The target is Blc, an outer membrane lipoprotein from Pseudomonadota, and the binder is a 65-residue minibinder.

Target sequence: MSARRLARSLVASLALAAAGCRGHAQLAPVDHVDLQRFMGDWYVIAHVPSRPERSAVNAIEGYRLAEDGTIETTFRYREGSVDAPVKTMRPRGFVRAGSGNAVWGMQFIWPIRAEYVIAYVDPDYQQTIVARSARDYAWIMARTPTIPEADYARLLARLEGLGYAPSRVRRVPQQWPEPRDDQRSSTAR

Starting binder: QEFLDFVLDDDELELKIEYLEMVLDDFEENPGSGGHNPWNPTPTDLVILKKRYKRLKYIRRKRQQ

Folding the sequences together gives this model.
């Protein structure tokens, strides 16, 4: 049964078993995020992927704080291999007032805003976990394209503690540097 | 925001069509799950999204002519 169909089947059940009905921890954002320190590029190390991201390679989330307080976002990746064309999405992030800057609404298409919860960031802003209350998608991200395996294990355990099954987690290939796109199109000599 | 659709480049246009298909398919598959649905669109939002989806497909078709 799909997670969406399980959710439909549970609508009446949620009325009867609201507390802890799914057996996973409440999703708590971090208390506070320094937005300026969070800005810049984050390599996606692993994820529980949305449909467009299922085969993502070299995925990077870039954030810039705009003057109006929204977050200009660039999410870029290649589908399937480093030889595929770059795909880029440019959603706008809206920081939820009173959330300590840790809950954003990510708008890919007006008028909907996808929930975006910063559930972990280390004190040096080098590694982070972004999650969602529905436990449908998640992202483990870092400032570097690779991280020590001990760090990954700790981040994965933290994600498991949030209610995500480790079997749903896909490691995102990160292969850098990339060939230039004009070299790909002009390789015939 | 209808006029902004006409200025999308071809790559953004295709990504937005793909994203809308995902959102609309999810909602059609699970029509009673709005409160648990991570998109959480209202009925009014769904009308807006369906109209925009048709417009984006129209724009794509016109650019292919």
């Amino acid at each position: 049964m799909s997670a969406r169909r399980l959710a439909r089947s549970l609508v009446a059940s949620l009325a009867l078993a609201a507390a802890g009905c799914r057996g996973h921890a409440q999703l708590a954002p971090v208390d506070h995020v320094d937005l300026q320190r969070f800005m810049g590029d984050w390599y996606v190390i692993a994820h529980v992927p949305s449909r467009p991201e299922r085969s993502a390679v070299n995925a990077i989330e870039g954030y810039r704080l705009a003057e109006d307080g929204t977050i200009e976002t660039t999410f870029r990746y290649r589908e399937g291999s480093v030889d595929a064309p770059v795909k880029t999405m440019r959603p706008r992030g809206f920081v939820r007032a009173g959330s300590g800057n840790a809950v954003w609404g990510m708008q890919f298409i007006w008028p909907i805003r996808a929930e975006y919860v910063i559930a972990y960031v280390d004190p040096d802003y080098q590694q982070t976990i972004v999650a969602r209350s529905a436990r449908d998608y998640a992202w483990i991200m870092a400032r570097t394209p690779t991280i020590p395996e001990a760090d990954y294990a700790r981040l994965l355990a933290r994600l498991e503690g949030l209610g995500y099954a480790p079997s749903r987690v896909r490691r995102v290939p990160q292969q850098w540097p990339e060939p230039r796109d004009d070299q790909r199109s002009s390789t015939a000599r | 925001q209808e006029f902004l659709d006409f200025v999308l480049d071809d790559d953004e246009l295709e990504l937005k069509i793909e994203y809308l298909e995902m959102v609309l398919d999810d909602f059609e598959e699970n029509p009673g799950s709005g409160g648990h649905n991570p998109w959480n669109p209202t009925p009014t939002d769904l009308v807006i999204l369906k109209k925009r989806y048709k417009r984006l497909k129209y724009i794509r078709r016109k650019r292919q002519q």

The site includes a target loop running from F108 to I112, mostly hydrophobic, along with R51 and P52 in a helix, K87 in a strand and D136 in another loop. At the start, the binder's second helix sets L15 against target K87, K16, Y19, L20 and V23 against the hydrophobic loop, and M22 and D25 against target R51. Its third helix meets the same loop through D45, I48 and L49. Between these helices runs a binder loop carrying P38 and W39.

Every structure here, and every gain, loss or tie, is a computational estimate rather than a measurement. Each variant is built on and compared with the incumbent, the best design so far.

## Variant 1: E12W + Y19N

All told, the E12W + Y19N variant is predicted to bind much more weakly than the starting design. Binder E12 has no stable contact to lose, whereas Y19 rests against target F108 and I109. The variant cannot be placed reliably on the target. A small, polar asparagine probably covers those hydrophobic side chains poorly, though the new tryptophan may also contribute.

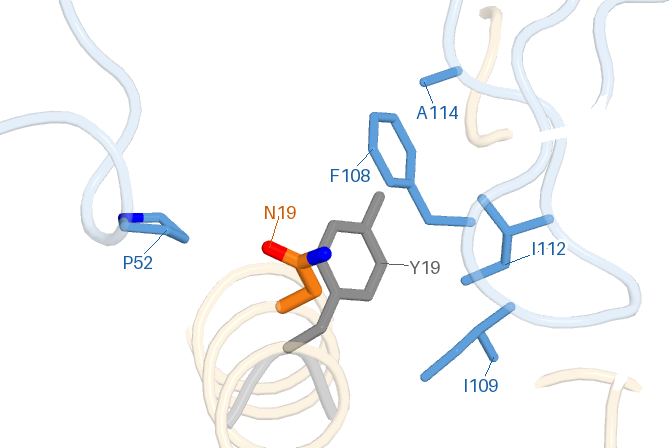
Y19N near target F108, I109 and I112, with the old side chain in gray, the new one in orange and target residues in blue. Only one of the repeated predictions is pictured each time, with dashes for its possible hydrogen bonds; the text counts only contacts that most of the models share.

## Variant 2: Y19A + V23F + D45V

Status of Y19A + V23F + D45V: predicted affinity diminished versus the incumbent. The original residues all meet the target's hydrophobic loop, Y19 at F108 and I109, V23 at I112 and D45 at P111. No dependable binding geometry emerges. Alanine may leave a gap and phenylalanine may crowd its neighbours, but the three effects cannot be separated.

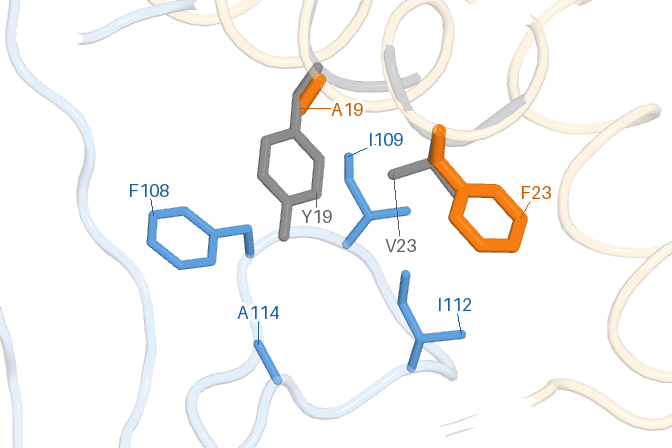
Y19A and V23F laid onto the earlier pose, near target F108, I109, I112 and A114.

## Variant 3: D25S + H36S

The binder is altered by D25S + H36S, and its modelled grip stays about as it was. The salt bridge from binder D25 to target R51 becomes a serine hydrogen bond, which may be an adequate substitute. In the binder loop, H36 only grazes target A134, and S36 has no lasting contact. Binder R52 gains target I109, while V23 loses I112 and L49 loses P111. The starting design remains the incumbent.

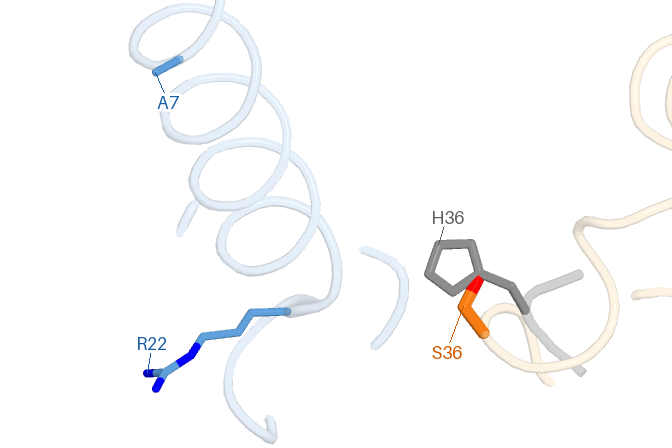
H36S, shown with target A7 and R22.

## Variant 4: K16D + P31L + P38L

Note on K16D + P31L + P38L: predicted binding goes down. Binder K16 hydrogen-bonds to the backbone of target F108 and lies along I109. P38 touches target D136, and P31 has no regular partner. The variant's position on the target is uncertain. Aspartate has neither lysine's reach nor its donor group, a plausible cause, although removing two prolines could also loosen the binder loop.

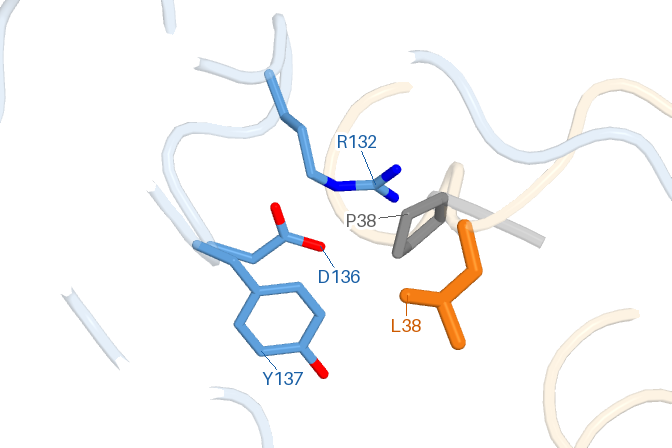
P38L near target R132, D136 and Y137.

## Variant 5: S33I + G35S

The S33I + G35S variant is expected to bind more tightly than the incumbent. Neither loop position holds a steady contact before or after, so direct interactions do not explain the gain. Elsewhere, binder M22 picks up target S50 and Y137, and P38 picks up A134, while V23 loses I112. Replacing a flexible glycine and adding a branched side chain may restrict the loop's shape. Both mutations are carried forward.

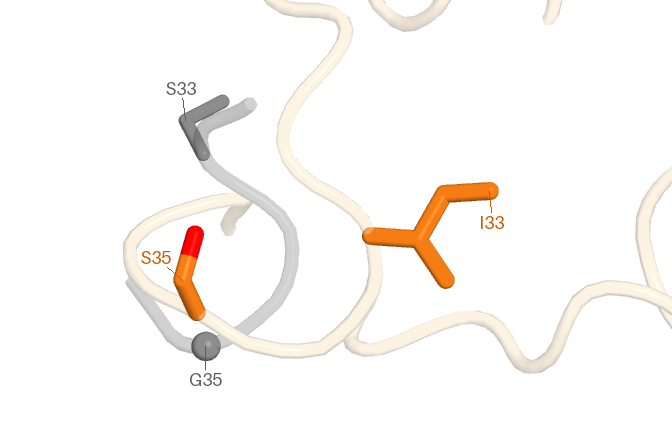
S33I and G35S with the old binder laid onto the new pose, and no target residue close enough to be drawn.

## Variant 6: K16E + L20I

All told, the K16E + L20I variant binds more weakly in the prediction. In the binder's second helix, E16 loses lysine's hydrogen bond to the target F108 backbone, and both new side chains only brush I109. The binder shifts: W39 gains target F108 and R52 gains W110, but L15 leaves K87, Y19 leaves F108 and M22 leaves S50. As with K16D, an acid cannot donate the hydrogen bond, and isoleucine's different branching may also fit I109 less well.

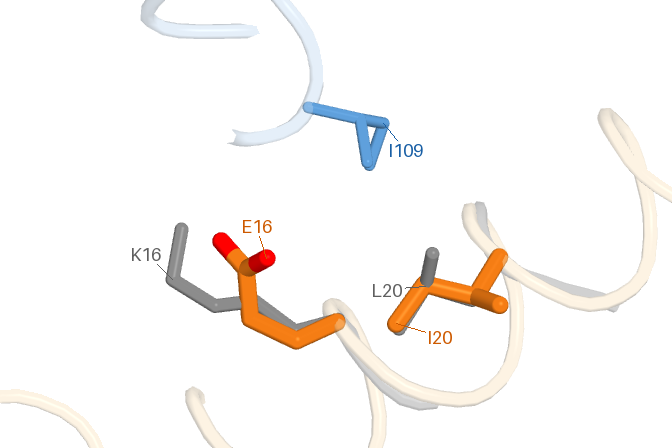
K16E and L20I near target I109, with the old binder laid onto the new pose.

## Variant 7: E2M + L15S + L20K

Status of E2M + L15S + L20K: computed affinity sharply diminished. Binder E2, in the first helix, has no consistent contact, but L15 lies against target K87 and M89, and L20 against I109. No trustworthy placement is found. The likely cost is the exchange of two interface leucines for a small polar residue and a charged one.

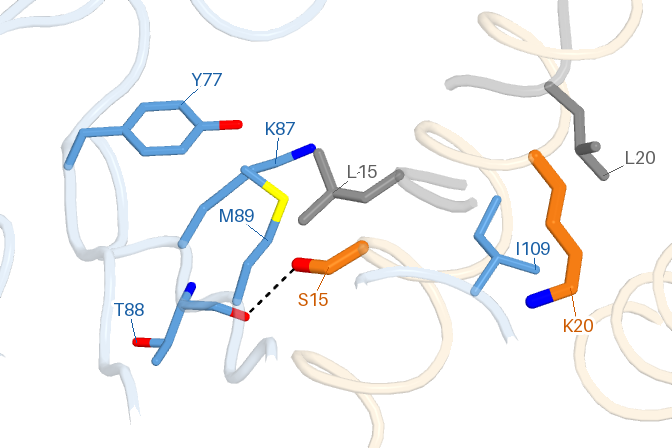
L15S and L20K near target Y77, K87, M89 and I109.

## Variant 8: Y19T + E28A + L49Y

The binder is altered by Y19T + E28A + L49Y, and its predicted grip is greatly loosened. Binder E28 has no stable partner, while Y19 covers target F108 and I109, and L49 sits against P111 and I112. The variant finds no clear seat. This is another loss involving a smaller residue at 19, although tyrosine may also be too bulky at 49.

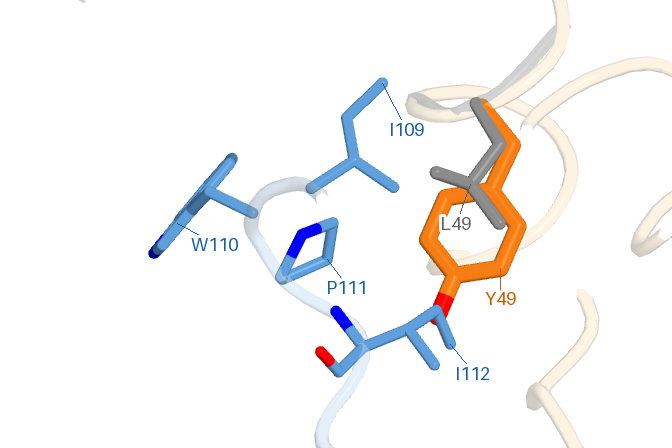
L49Y laid onto the earlier pose, near target I109, W110, P111 and I112.

## Variant 9: D11L + N30D + L49W

Note on D11L + N30D + L49W: modelled binding goes down steeply. Binder D11 only skims target V86, and N30 makes no lasting contact, so L49, against P111 and I112, is the only substantial contact changed. The resulting arrangement is unreliable. Together with L49Y, this suggests that a large ring fits poorly here, though neither mutation is tested alone.

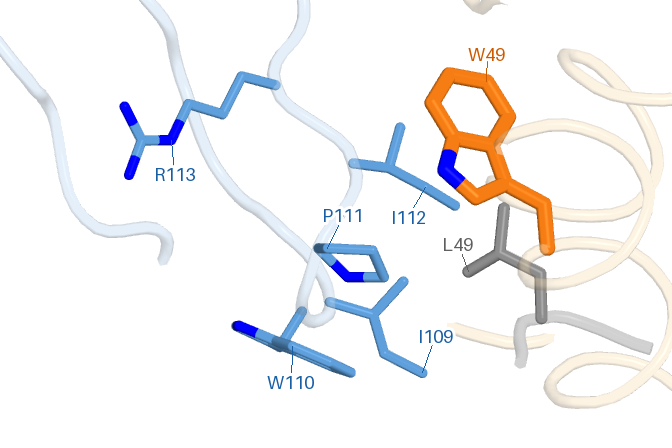
L49W near target I109, W110, P111 and I112.

## Variant 10: L15A + M22E

The L15A + M22E variant is expected to bind less tightly than the incumbent. Binder L15 contacts target K87 and M89, while M22 nestles among S50, R51, P52 and Y137. The variant has no well-defined position on the target. Alanine gives up most of leucine's nonpolar surface, as serine does in L15S, and the share due to glutamate cannot be read from this pair.

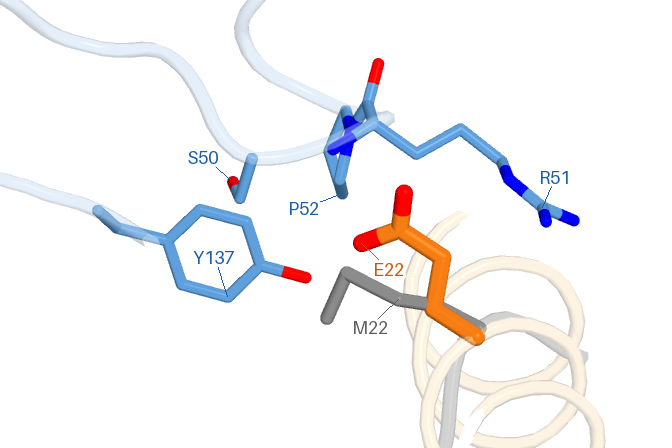
M22E laid onto the earlier pose, near target S50, R51, P52 and Y137.

## Variant 11: W39Y + D45Q

All told, the W39Y + D45Q variant is predicted to bind more strongly. The binder shifts, and its loop residue 39 trades target I112, A114 and Y137 for R96, V103, G105, R113 and E115. Tyrosine, smaller and tipped with a hydroxyl, may suit these more polar surroundings. Binder Q45 keeps target P111 and adds I112, plausibly because a longer, neutral side chain sits better beside hydrophobic residues.

Binder V23 and P41 also gain target I112, while M22 loses P52 and P38 loses A134. The two mutations share the credit, and both enter the incumbent.

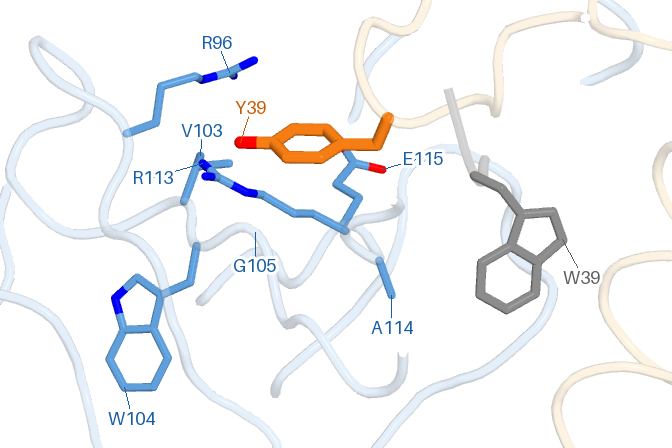
W39Y near target R96, V103, G105, R113 and E115, with the old binder laid onto the new pose.

## Variant 12: M22E + R52K

Status of M22E + R52K: predicted affinity roughly retained. Binder E22 keeps methionine's contacts with target S50, R51 and Y137, and adds hydrogen bonds to the R51 backbone and to Y137. Binder K52 touches target I109 as the arginine does, and Y19 gains I112. The new bonds may only repay the cost of partly burying a charge. This tolerance points toward L15A as the problem in variant 10, although the background differs. The incumbent stays.

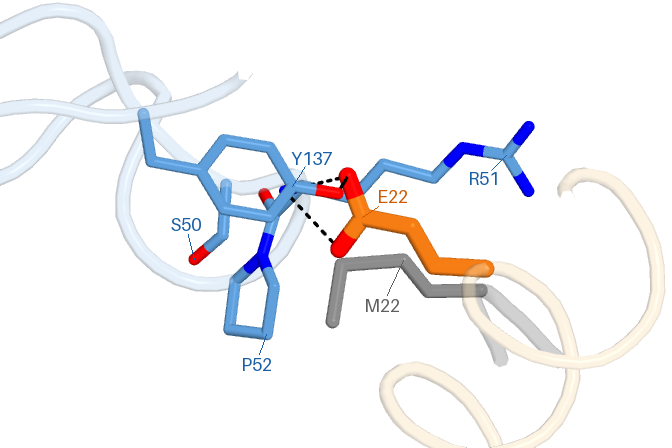
M22E near target S50, R51, P52 and Y137.

## Variant 13: L20Y + E21W

The binder is altered by L20Y + E21W, and its computed grip is severely loosened. Binder L20 rests on target I109, while E21 has only a glancing contact with R51. The variant cannot be docked convincingly, perhaps because two adjacent large rings crowd the second helix. Isoleucine, lysine and tyrosine at 20 all appear in weaker predictions, suggesting a preference for leucine's shape.

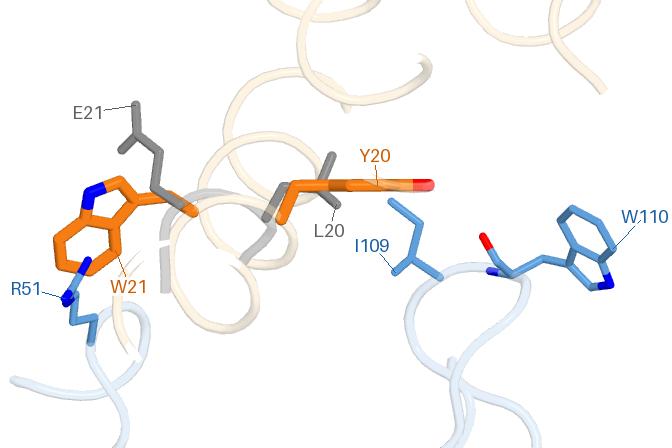
L20Y and E21W laid onto the earlier pose, near target R51, I109 and W110.

## Variant 14: E12D + D25E + R52L

Note on E12D + D25E + R52L: predicted binding falls steeply. Binder residue 12 swaps a faint contact with target R90 for one with K87. E25 keeps the salt bridge to target R51 but not aspartate's close packing, and binder L52 hardly reaches I109.

The binder moves, F6 meeting target I109 and E21 forming a salt bridge with R51. Meanwhile, binder K16 loses both I109 and its hydrogen bond to the F108 backbone. That loss may be the main cost, but it cannot be assigned to one mutation.

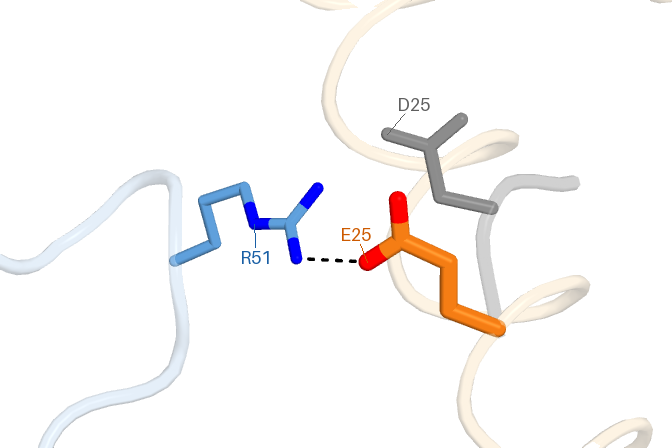
D25E beside target R51.

## Variant 15: D25E + P41L + I48L

The D25E + P41L + I48L variant is expected to bind far more tightly than the incumbent. Binder E25 keeps both the salt bridge and the packing with target R51, so glutamate alone is unlikely to explain the previous loss. In the binder loop, L41 spans target P111 and I112, where proline reaches only I112. L48 gives up isoleucine's contacts with target W110 and P111.

The binder resettles, bringing L15 and K16 against target F108 and E18 into a salt bridge with K87. Binder M22 loses target R51, and Y39 leaves V103 and G105. Closer engagement of F108 and leucine's longer reach at 41 may account for the gain, though no mutation is isolated. All three are carried forward.

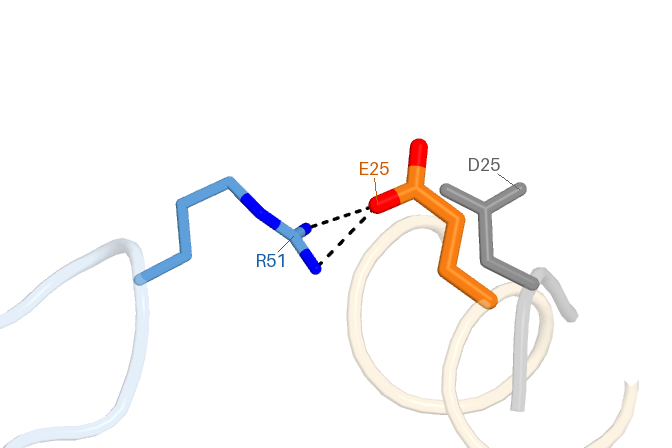
D25E with target R51.

## Variant 16: L15V + Y39N

All told, the L15V + Y39N variant is predicted to bind much more weakly. Binder V15 retains leucine's partners, target K87, M89 and F108. In the incumbent, Y39 lies against target I112, A114 and R132, hydrogen-bonds to R132 and pairs its backbone with that of R113. N39 keeps only I112. Losing the ring and this network is the likelier cause, although valine is also less favorable in a helix.

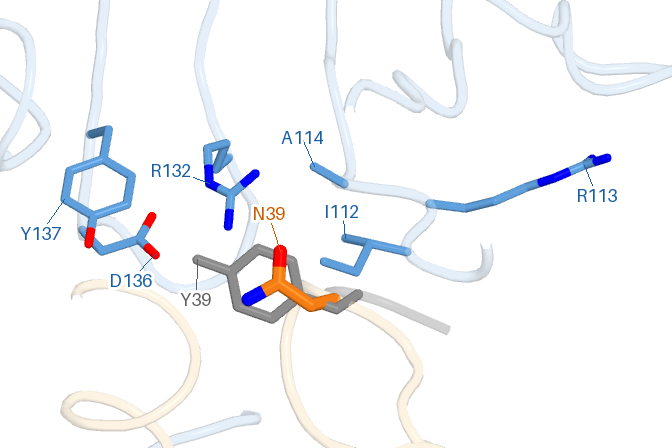
Y39N near target I112, R113, A114 and R132.

## Final design

The best design is variant 15, which carries D25E + S33I + G35S + W39Y + P41L + D45Q + I48L. It is predicted to bind far better than the start, with a confidently modelled interface.

Final binder: QEFLDFVLDDDELELKIEYLEMVLEDFEENPGIGSHNPYNLTPTQLVLLKKRYKRLKYIRRKRQQ

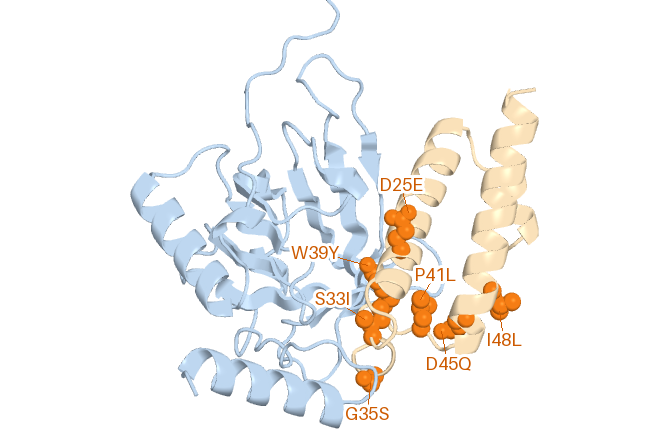
The final complex, with the target in pale blue, the binder in pale orange and side chains that differ from the start as orange spheres.

## What this target wants

The predictions favor well-fitted nonpolar coverage of the target loop from F108 to I112. The binder's second helix supplies L15, Y19, L20 and V23, while L41 and L49 cover target P111 and I112, with a neutral Q45 also against P111. Binder K16 adds a long side chain and a hydrogen bond to the target F108 backbone. At binder position 39, the favored residue is aromatic, with tyrosine reaching target I112, A114 and R132.

Around this core, the predictions favor acidic binder residues facing basic target ones, E18 with K87 and E25 with R51. There is some latitude: S25, E22 and K52 each appear in variants with little predicted change. Binder loop positions 33 and 35 seem to matter without touching the target.

The predictions disfavor smaller residues at binder positions 15 and 19, acids at 16, replacing leucine at 20, large rings at 49 and asparagine at 39. Because every variant combines mutations, these preferences are inferences, firmest where several substitutions at one position point the same way.